An antibody Fv against a DUF721 domain protein

The target is a DUF721 domain-containing protein from a Bacteroidota bacterium, and the sequence here may be just one domain of it. The site is a mostly helical surface, with nonpolar side chains set among polar and charged ones.

Target sequence: MARRSNQQPLSEVIRELMSNYRLEGKLQKARIIEAWPQVTGEMITNHTRDLYFKGSKLFVKLDSPALKTELSYQKSQIIKSLNEIVGQEIVSDIIFS

Starting Fv: VH: QVQLVQSGAEVKKPGSSVKVSCKASGGSVNILAISWVRQAPGQGLEWMGWIFAVDGKTNYAQKFQGRVIITADESSNTAYMELNSLKSEDTAVYYCAKELFFAGSPRSNNGPFVIGIWGQGTMVTVSS VL: DIVLTQTPLSLPVSLGDQASISCRSSQSLLKKNGSNSLHWYLQKPGQSPKLLIYKVSNRASGVPDRFSGSGSGTDFTLKISRVEAEDLGVYFCSQTGGDPRTTFGAGTKLELK

Predicted structure:
């Protein structure tokens, strides 16, 4: 059974690789969002109104100014913990709103 | 540097109530989460309950349910513990303690709050 | 309730000795696939307790590296590699996340021979 590999257009190979990288990136970001309760616990999660990415930045909506202040002091530790769960440097910064 | 300063010692009669205050000052001023722990003379530590000041939700040890009321006033950065229907067995030093947030790692994260900074203690003596 | 049993209750030492304190939990403290919420406190004479070790093995700020914690599940140990005079007092283990949320061991008094 012969393969046609040596005539495959380079543009198709590049497109497939880029598609795989995009899919892996989305999966890792979803794993970060699922890890939020593990890193911050139930009480903080119950006051987290929204979690989403823009690029490598994680945007977090909290319903309390006191929580924003407290978590801001721990931003670096939260980033480190989230990235360790995934095993990759996915989160570069957290923006609290 | 955060400090917790508690109200002074009290002498109470059985059947009465006591309300101990705990004011946070210095460093970070938020009392986000406060536990109350007591220590009878020469005895160990007994957790009574805690408050999450953001929403005022409390959790009490079953032994104290119905007798203890823990409150917080974010504007004054002060927590309060009220213990009702006092008995001689309630004679103890009462501590407030700020829960510290430690973001978890996958291996050690099962709750980011740990009792960390303790007040100086308030002696409550219940004399019959 | 989760009961924490400390041994020994009294530990006489000479300065420079290694000390080892055990804390055994009546229930496994292993939660969220591998984490254990067990902590250690030191109460020096006439003082409030102070956090030494959180989540089994993490030293609190300012705690010397001669203090180390280990264990998992039901069995936990605090070690002091070289006891100094400032280390004397009562050591408590504590758990979080049970019902009641927090319980303490009875304490281990580290004292001079």
């Amino acid at each position: 059974m012969a393969r046609r590999s040596n005539q495959q257009p380079l543009s198709e190979v590049i497109r497939e690789l880029m598609s795989n990288y995009r899919l892996e990136g989305k999966l890792q970001k979803a794993r970060i969002i699922e890890a939020w309760p593990q890193v911050t616990g139930e009480m903080i999660t119950n006051h987290t109104r929204d979690l989403y990415f823009k690029g490598s930045k994680l945007f977090v909506k909290l319903d309390s100014p006191a929580l924003k202040t407290e978590l801001s002091y721990q931003k670096s530790q939260i980033i480190k913990s989230l990235n360790e769960i995934v095993g990759q440097e996915i989160v570069s910064d957290i923006i609290f709103s | 540097q955060v400090q917790l300063v508690q109200s002074g010692a009290e002498v109470k009669k059985p059947g009465s109530s006591v309300k101990v205050s705990c004011k946070a000052s210095g460093g970070s001023v938020n009392i986000l989460a406060i536990s109350w722990v007591r220590q009878a003379p020469g005895q160990g530590l007994e957790w009574m309950g805690w408050i999450f000041a953001v929403d005022g939700k409390t959790n009490y040890a079953q032994k104290f349910q119905g007798r203890v009321i823990i409150t917080a006033d974010e504007s004054s950065n002060t927590a309060y513990m009220e213990l009702n229907s006092l008995k001689s067995e309630d004679t103890a030093v009462y501590y407030c303690a700020k829960e510290l947030f430690f973001a978890g790692s996958p291996r050690s994260n099962n709750g980011p709050f740990v009792i960390g900074i303790w007040g100086q203690g308030t002696m409550v003596t219940v004399s019959s | 309730d989760i009961v924490l049993t400390q041994t020994p209750l009294s530990l006489p030492v000479s300065l420079g000795d290694q000390a080892s304190i055990s804390c055994r939990s009546s229930q496994s403290l292993l939660k969220k696939n591998g984490s254990n919420s067990l902590h250690w406190y030191l109460q020096k004479p006439g003082q409030s307790p102070k956090l030494l070790i959180y989540k089994v093995s993490n030293r609190a700020s300012g705690v010397p590296d001669r203090f180390s914690g280990s264990g998992s599940g039901t069995d936990f140990t605090l070690k002091i590699s070289r006891v100094e005079a400032e280390d004397l007092g009562v050591y408590f283990c504590s758990q979080t996340g049970g019902d009641p949320r927090t319980t303490f061991g009875a304490g281990t008094k580290l004292e001079l021979k």

Numbering runs sequentially along each chain. Structures and binding effects alike are computed rather than measured, and may be mistaken.

At the outset, heavy-chain CDR-H1 lies against target Ala66, Leu67 and Glu70, and CDR-H2 covers Met43, His47, Ser64 and Leu67. CDR-H3 reaches between the target helices carrying Ile44 and Ile78. Each variant is compared with the working design, initially this Fv.

The modelled interface after heavy-chain Asp55Ser is plausibly as stable as before. The aspartate hydrogen-bonds to target His47, whereas the shorter serine only grazes it. Heavy-chain Lys57 picks up target Met43, and heavy-chain Val54 lets go of Leu67. The hydrogen bond seems dispensable, or is offset by that rearrangement. Asp55 stays.

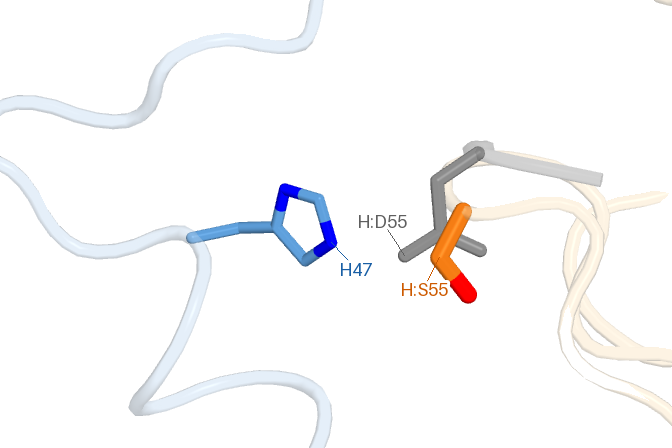
Heavy-chain Asp55Ser beside target His47, with the old side chain gray, the new one orange and target residues blue. Dashes in these pictures mark polar contacts in a single prediction; a bond that most other predictions lack is treated as absent in the text.

If we introduce heavy-chain Phe101Thr + Ser105Phe + Phe113Leu, the prediction is much looser binding. Beforehand, Phe101 sits among target Thr40, Ile44, Leu71, Gln74 and Ile78, Phe113 rests on Ile44, and Ser105 skims Ser81. The variant cannot be placed reliably on the target, so its contacts are unknown. Stripping aromatic rings from a largely nonpolar patch is a likely cause, but the changes cannot be separated. None is kept.

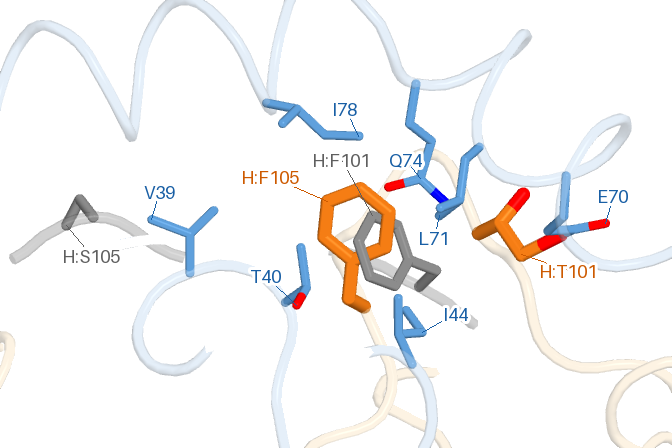
Heavy-chain Phe101Thr and Ser105Phe, with target Thr40, Ile44, Leu71, Gln74 and Ile78.

Judged against the working design, the heavy-chain Phe113Trp variant's predicted hold on the target is firmer. The tryptophan keeps phenylalanine's contact with target Ile44 and extends to Glu70. Its broader ring system probably covers more of this nonpolar surface. Trp113 joins the working design.

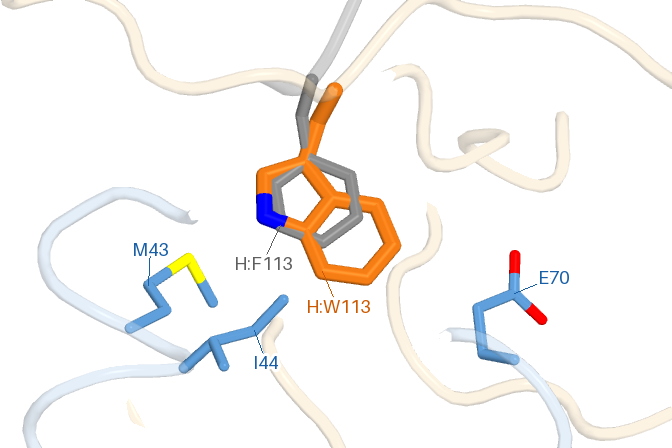
Heavy-chain Phe113Trp, with target Met43, Ile44 and Glu70.

Heavy-chain Phe52Lys compromises the computed affinity. The phenylalanine lies across target Met43, His47 and Leu67, while lysine reaches only Met43. Despite some new contacts elsewhere, its heavy-chain neighbours suffer: Trp50 loses Met43, Val54 loses Ser64, and Asp55 loses its bond to His47. A flexible, charged chain seems a poor substitute for a flat ring here, and Phe52 remains.

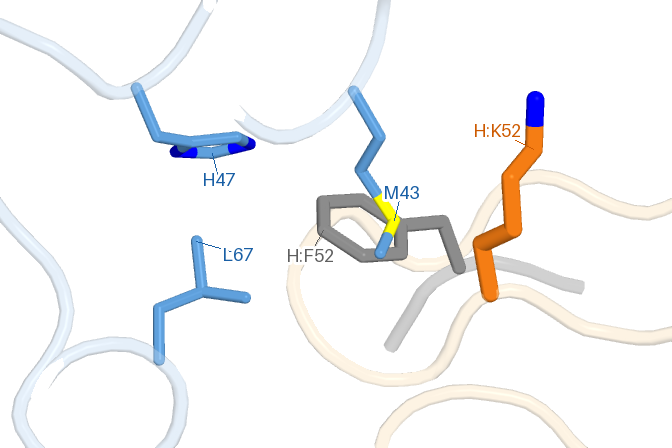
Heavy-chain Phe52Lys, with target Met43, His47 and Leu67.

After heavy-chain Arg107Thr, the predicted interface is about equally stable. Arginine leans on target Gln38, and threonine finds no lasting partner. Heavy-chain Trp113 also slips off target Glu70, so neither contact appears to count for much. We keep Arg107.

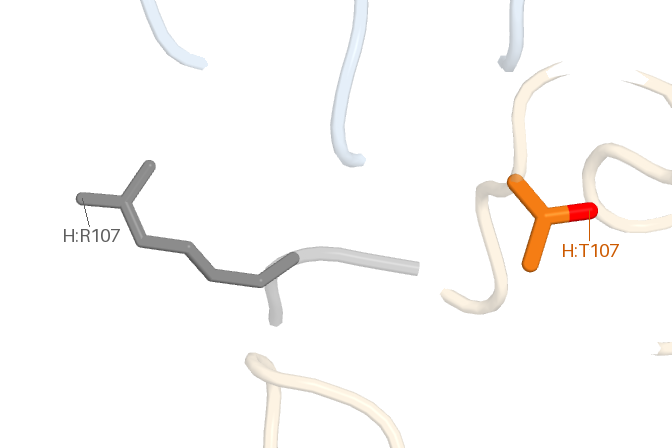
Heavy-chain Arg107Thr, with the old binder laid onto the new pose and no target residue near enough to draw.

With heavy-chain Ala103Pro, we expect tighter binding. Proline touches target Gln77 and Ile78, just as alanine does. Further along the loop, Gly104 gains a backbone hydrogen bond to target Ser81, Pro106 meets Glu84 and Asn109 meets Gln38. Target Glu70 loses its salt bridge with heavy-chain Lys98 and its contact with Trp113. Proline restricts the backbone, so it may hold CDR-H3 in a shape that suits the site. It is carried forward.

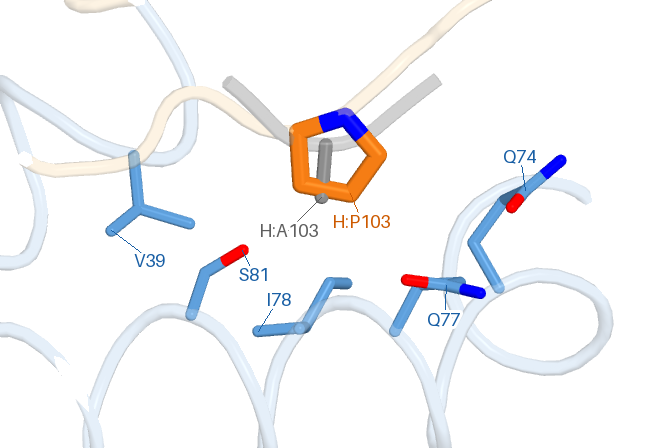
Heavy-chain Ala103Pro, with target Val39, Gln74, Gln77, Ile78 and Ser81.

The heavy-chain Phe52Ser variant's modelled hold is looser than the working design's. Serine just brushes target Met43 and gives up His47 and Leu67. Again heavy-chain Trp50 leaves Met43 and Val54 leaves Ser64, while Asn109 leaves Gln38. Serine is uncharged, which suggests that the missing ring is the problem it shares with lysine. The change is dropped.

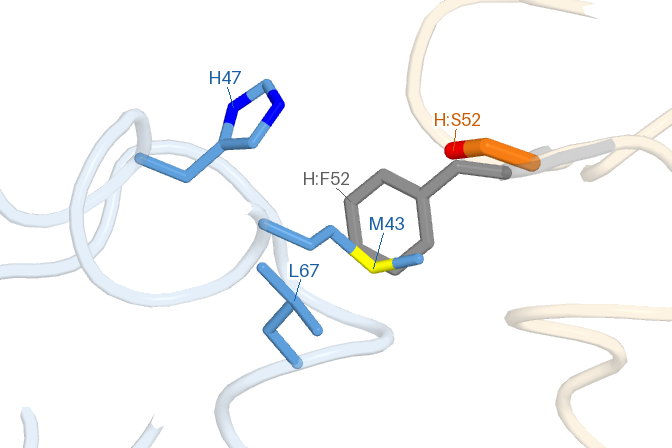
Heavy-chain Phe52Ser, with target Met43, His47 and Leu67.

Introduced together, heavy-chain Ser28Trp + Pro103Ser + Gly104Val severely compromise the predicted affinity. Trp28 still touches target Tyr73 but lacks serine's hydrogen bond to it. Ser103 keeps proline's contacts and adds hydrogen bonds to Ser81 and the Gln77 backbone. Val104 retains the backbone pairing with target Val39 and presses against that residue, but loses glycine's bond to Ser81. Replacing both proline and glycine may disturb the loop's preferred shape, though no single change can be blamed. All are discarded.

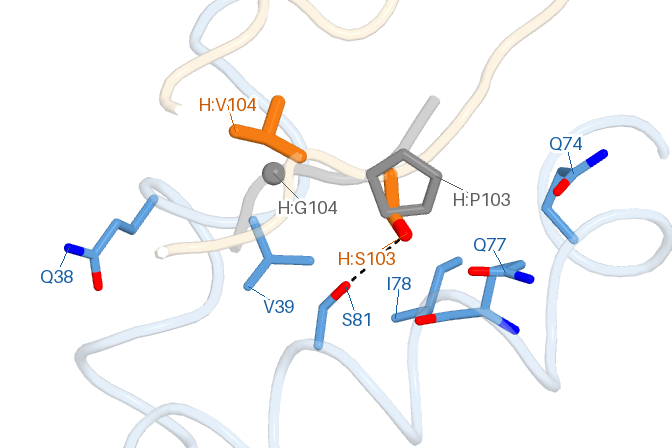
Heavy-chain Pro103Ser and Gly104Val, with target Gln38, Val39, Gln74, Gln77, Ile78 and Ser81.

Light-chain Ser35Asn leaves the modelled interface plausibly as stable as it was. Neither side chain at this CDR-L1 position makes a persistent target contact, so exchanging one small polar residue for another presumably matters little. Ser35 is retained.

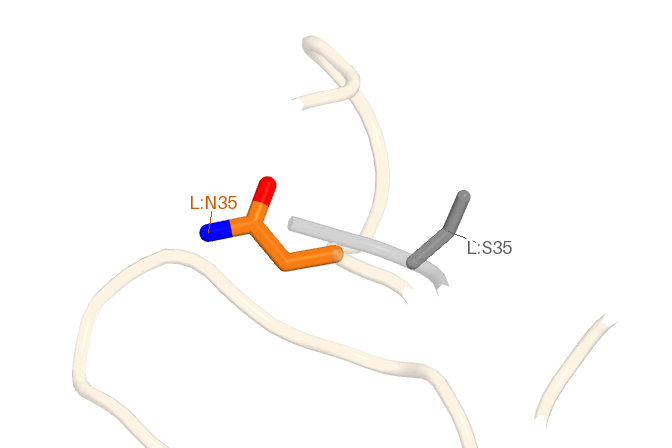
Light-chain Ser35Asn, with no target residue near enough to draw.

If we introduce heavy-chain Pro103Arg, the computed binding is far looser. Arginine stays against target Gln77, touches Lys80, hydrogen-bonds to Gln77 and Ser81, and forms a salt bridge with Glu84. The bridge from heavy-chain Lys98 to Glu70 returns too. However, position 103 loses target Ile78, and heavy-chain Pro112 loses Gly41. Polar contacts that compete with water apparently cannot repay the loss of nonpolar packing and proline's rigidity. Pro103 stays.

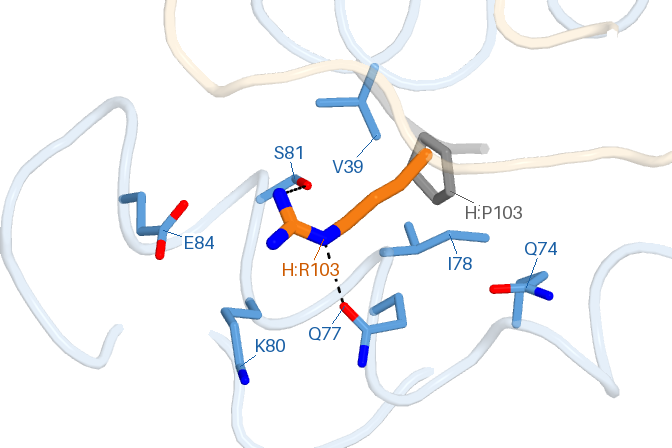
Heavy-chain Pro103Arg, with target Gln77, Ile78, Lys80, Ser81 and Glu84.

Against the working design, heavy-chain Asn30Arg + Phe101Met + Trp113Leu has a much looser predicted hold. Arg30 still meets target Ala66, and Met101 reaches the same residues as phenylalanine. Leu113, though, abandons tryptophan's contacts with Met43 and Ile44, and heavy-chain Phe52 loses Leu67. The Lys98 salt bridge and a backbone bond from heavy-chain Ser105 to Gln38 appear. The shrunken side chain at 113 is the obvious suspect, but methionine may also fit less snugly than a ring, and neither is isolated. The variant is set aside.

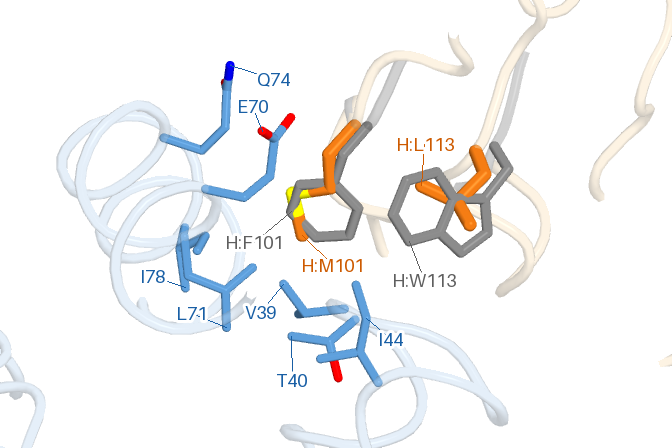
Heavy-chain Phe101Met and Trp113Leu, with target Thr40, Ile44, Leu71, Gln74 and Ile78.

Heavy-chain Phe52Leu gives a sharply reduced computed affinity. Leucine keeps target Met43 but misses His47 and Leu67, and heavy-chain Trp50 once more comes off Met43, although the Lys98 salt bridge forms. Being hydrophobic is evidently not enough: the flat ring probably both spans the patch and supports Trp50. The contacts do not explain why leucine fares worse than serine or lysine. We keep Phe52.

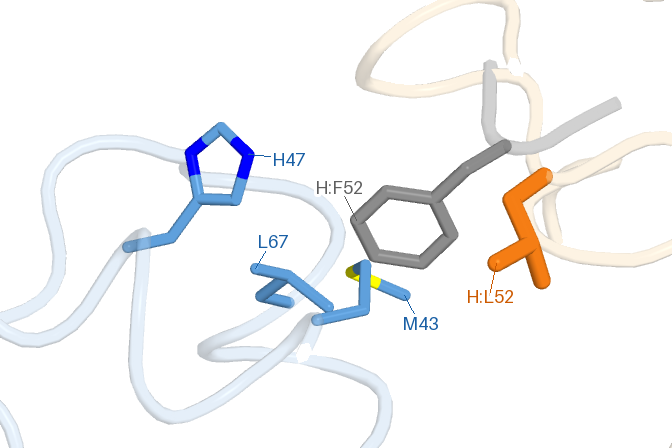
Heavy-chain Phe52Leu, with target Met43, His47 and Leu67.

The interface after heavy-chain Asn109Ser is predicted to be about as stable as before. Asparagine rests against target Gln38, and the shorter serine falls out of reach. As with position 107, touching this glutamine seems to add little. Asn109 remains.

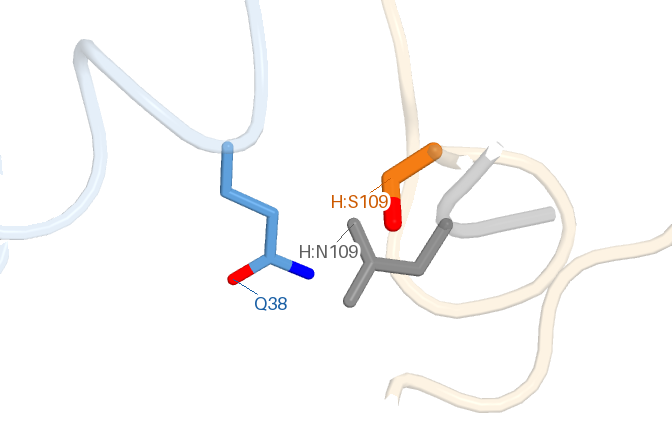
Heavy-chain Asn109Ser, with target Gln38.

With heavy-chain Pro103Ile, the expected result is looser binding. Isoleucine preserves the contacts with target Gln77 and Ile78 and adds Val39. But heavy-chain Phe101 trades Ile78 for Glu70, Phe52 loses His47, and Trp50 loses Met43. The branched side chain may nudge the Fv out of position, and like arginine it lacks proline's backbone constraint. It is not adopted.

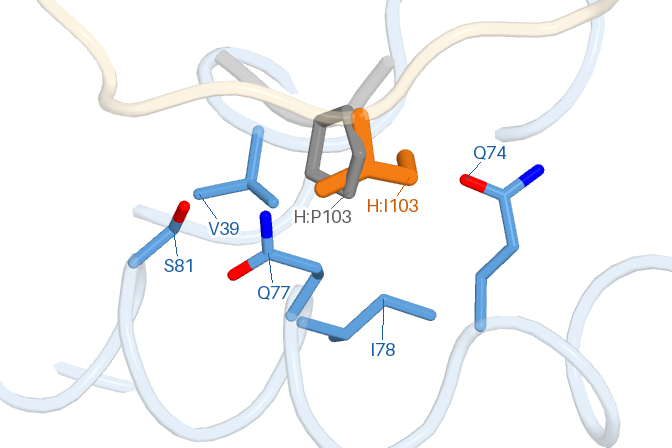
Heavy-chain Pro103Ile, with target Val39, Gln74, Gln77, Ile78 and Ser81.

The heavy-chain Leu32Gly variant's modelled hold is far looser than the working design's. Leucine lies against target Ala66, Leu67 and Glu70, whereas glycine makes only a glancing contact with Met43. Heavy-chain Asn109 also loses Gln38. Removing the side chain probably leaves a gap against that helix and may make CDR-H1 more mobile. Leu32 stays.

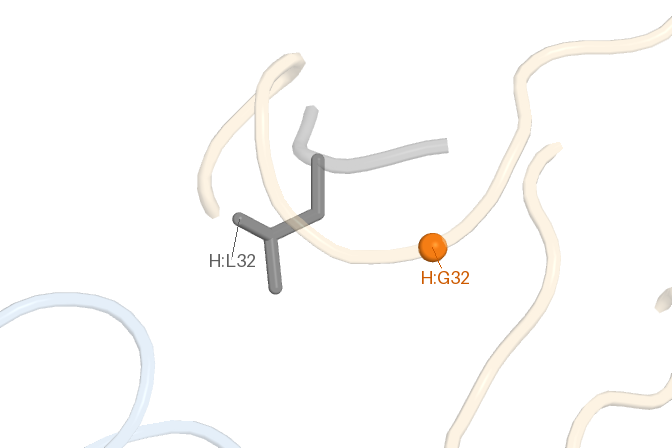
Heavy-chain Leu32Gly, with the old binder laid onto the new pose and no target residue near enough to draw.

Introduced together, heavy-chain Glu99Tyr + Gly111Pro + Pro112Asn improve the predicted affinity. Glu99 and Gly111 have no stable target contacts, but Tyr99 grazes target Glu70 and Pro111 settles onto Val39, Thr40 and Gly41. Asn112 gives up proline's contacts with Thr40 and Gly41, so the ring effectively moves back a position. Heavy-chain Lys98 regains its salt bridge with Glu70, and heavy-chain framework Glu74 hydrogen-bonds to target Ser64. Phe101 gains a backbone bond to Glu70 while its packing with Gln74 and Ile78 lapses, and Phe52 loses Leu67. A better-placed proline could help, as could removing a negative charge near Glu70, but the credit belongs to the set. All three are carried forward.

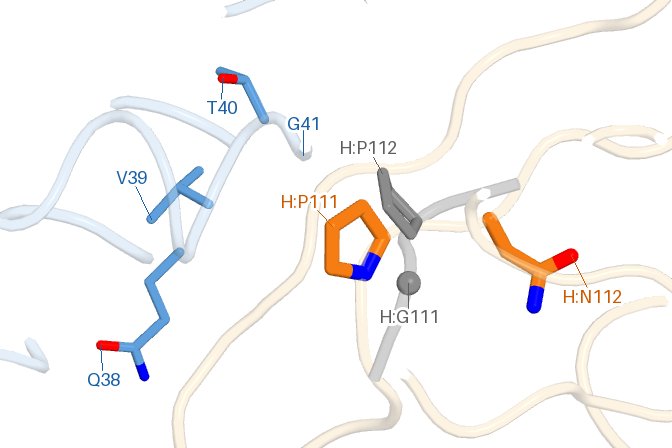
Heavy-chain Gly111Pro and Pro112Asn, with target Gln38, Val39, Thr40 and Gly41.

The best design overall therefore carries heavy-chain Glu99Tyr + Ala103Pro + Gly111Pro + Pro112Asn + Phe113Trp. Its interface is modelled with confidence, and it is predicted to bind far better than the starting Fv.

Final Fv: VH: QVQLVQSGAEVKKPGSSVKVSCKASGGSVNILAISWVRQAPGQGLEWMGWIFAVDGKTNYAQKFQGRVIITADESSNTAYMELNSLKSEDTAVYYCAKYLFFPGSPRSNNPNWVIGIWGQGTMVTVSS VL: DIVLTQTPLSLPVSLGDQASISCRSSQSLLKKNGSNSLHWYLQKPGQSPKLLIYKVSNRASGVPDRFSGSGSGTDFTLKISRVEAEDLGVYFCSQTGGDPRTTFGAGTKLELK

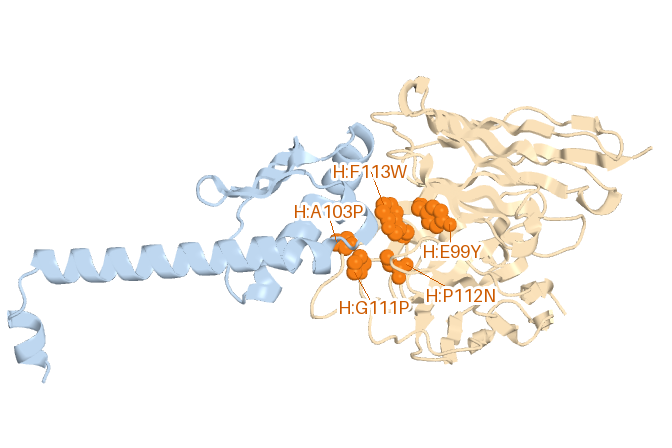
The whole final complex, with the target pale blue, the binder pale orange and side chains that differ from the start as orange spheres.

For this target, the predictions favor close nonpolar packing, supplied almost entirely by the heavy chain. They favor phenylalanine at 52 over target Met43 and His47, leucine at 32 against Ala66, Leu67 and Glu70, and tryptophan at 113 over Met43 and Ile44. Proline is preferred at 103, beside target Gln77 and Ile78. Less certainly, since they change only in combinations, the predictions support Phe101 against target Thr40, Ile44 and Leu71, Gly104 pairing with the Val39 backbone, and Pro111 together with Tyr99 and Asn112.

Heavy-chain 55, 107 and 109 and light-chain 35 tolerate the polar replacements tried. The predictions argue against giving up the interface's aromatic rings, even for leucine, against emptying position 32, and against long or branched side chains at 103. Nor do they reward extra polar contacts at the expense of packing: the salt bridge from heavy-chain Lys98 to target Glu70 turns up in both stronger and much weaker predicted binders.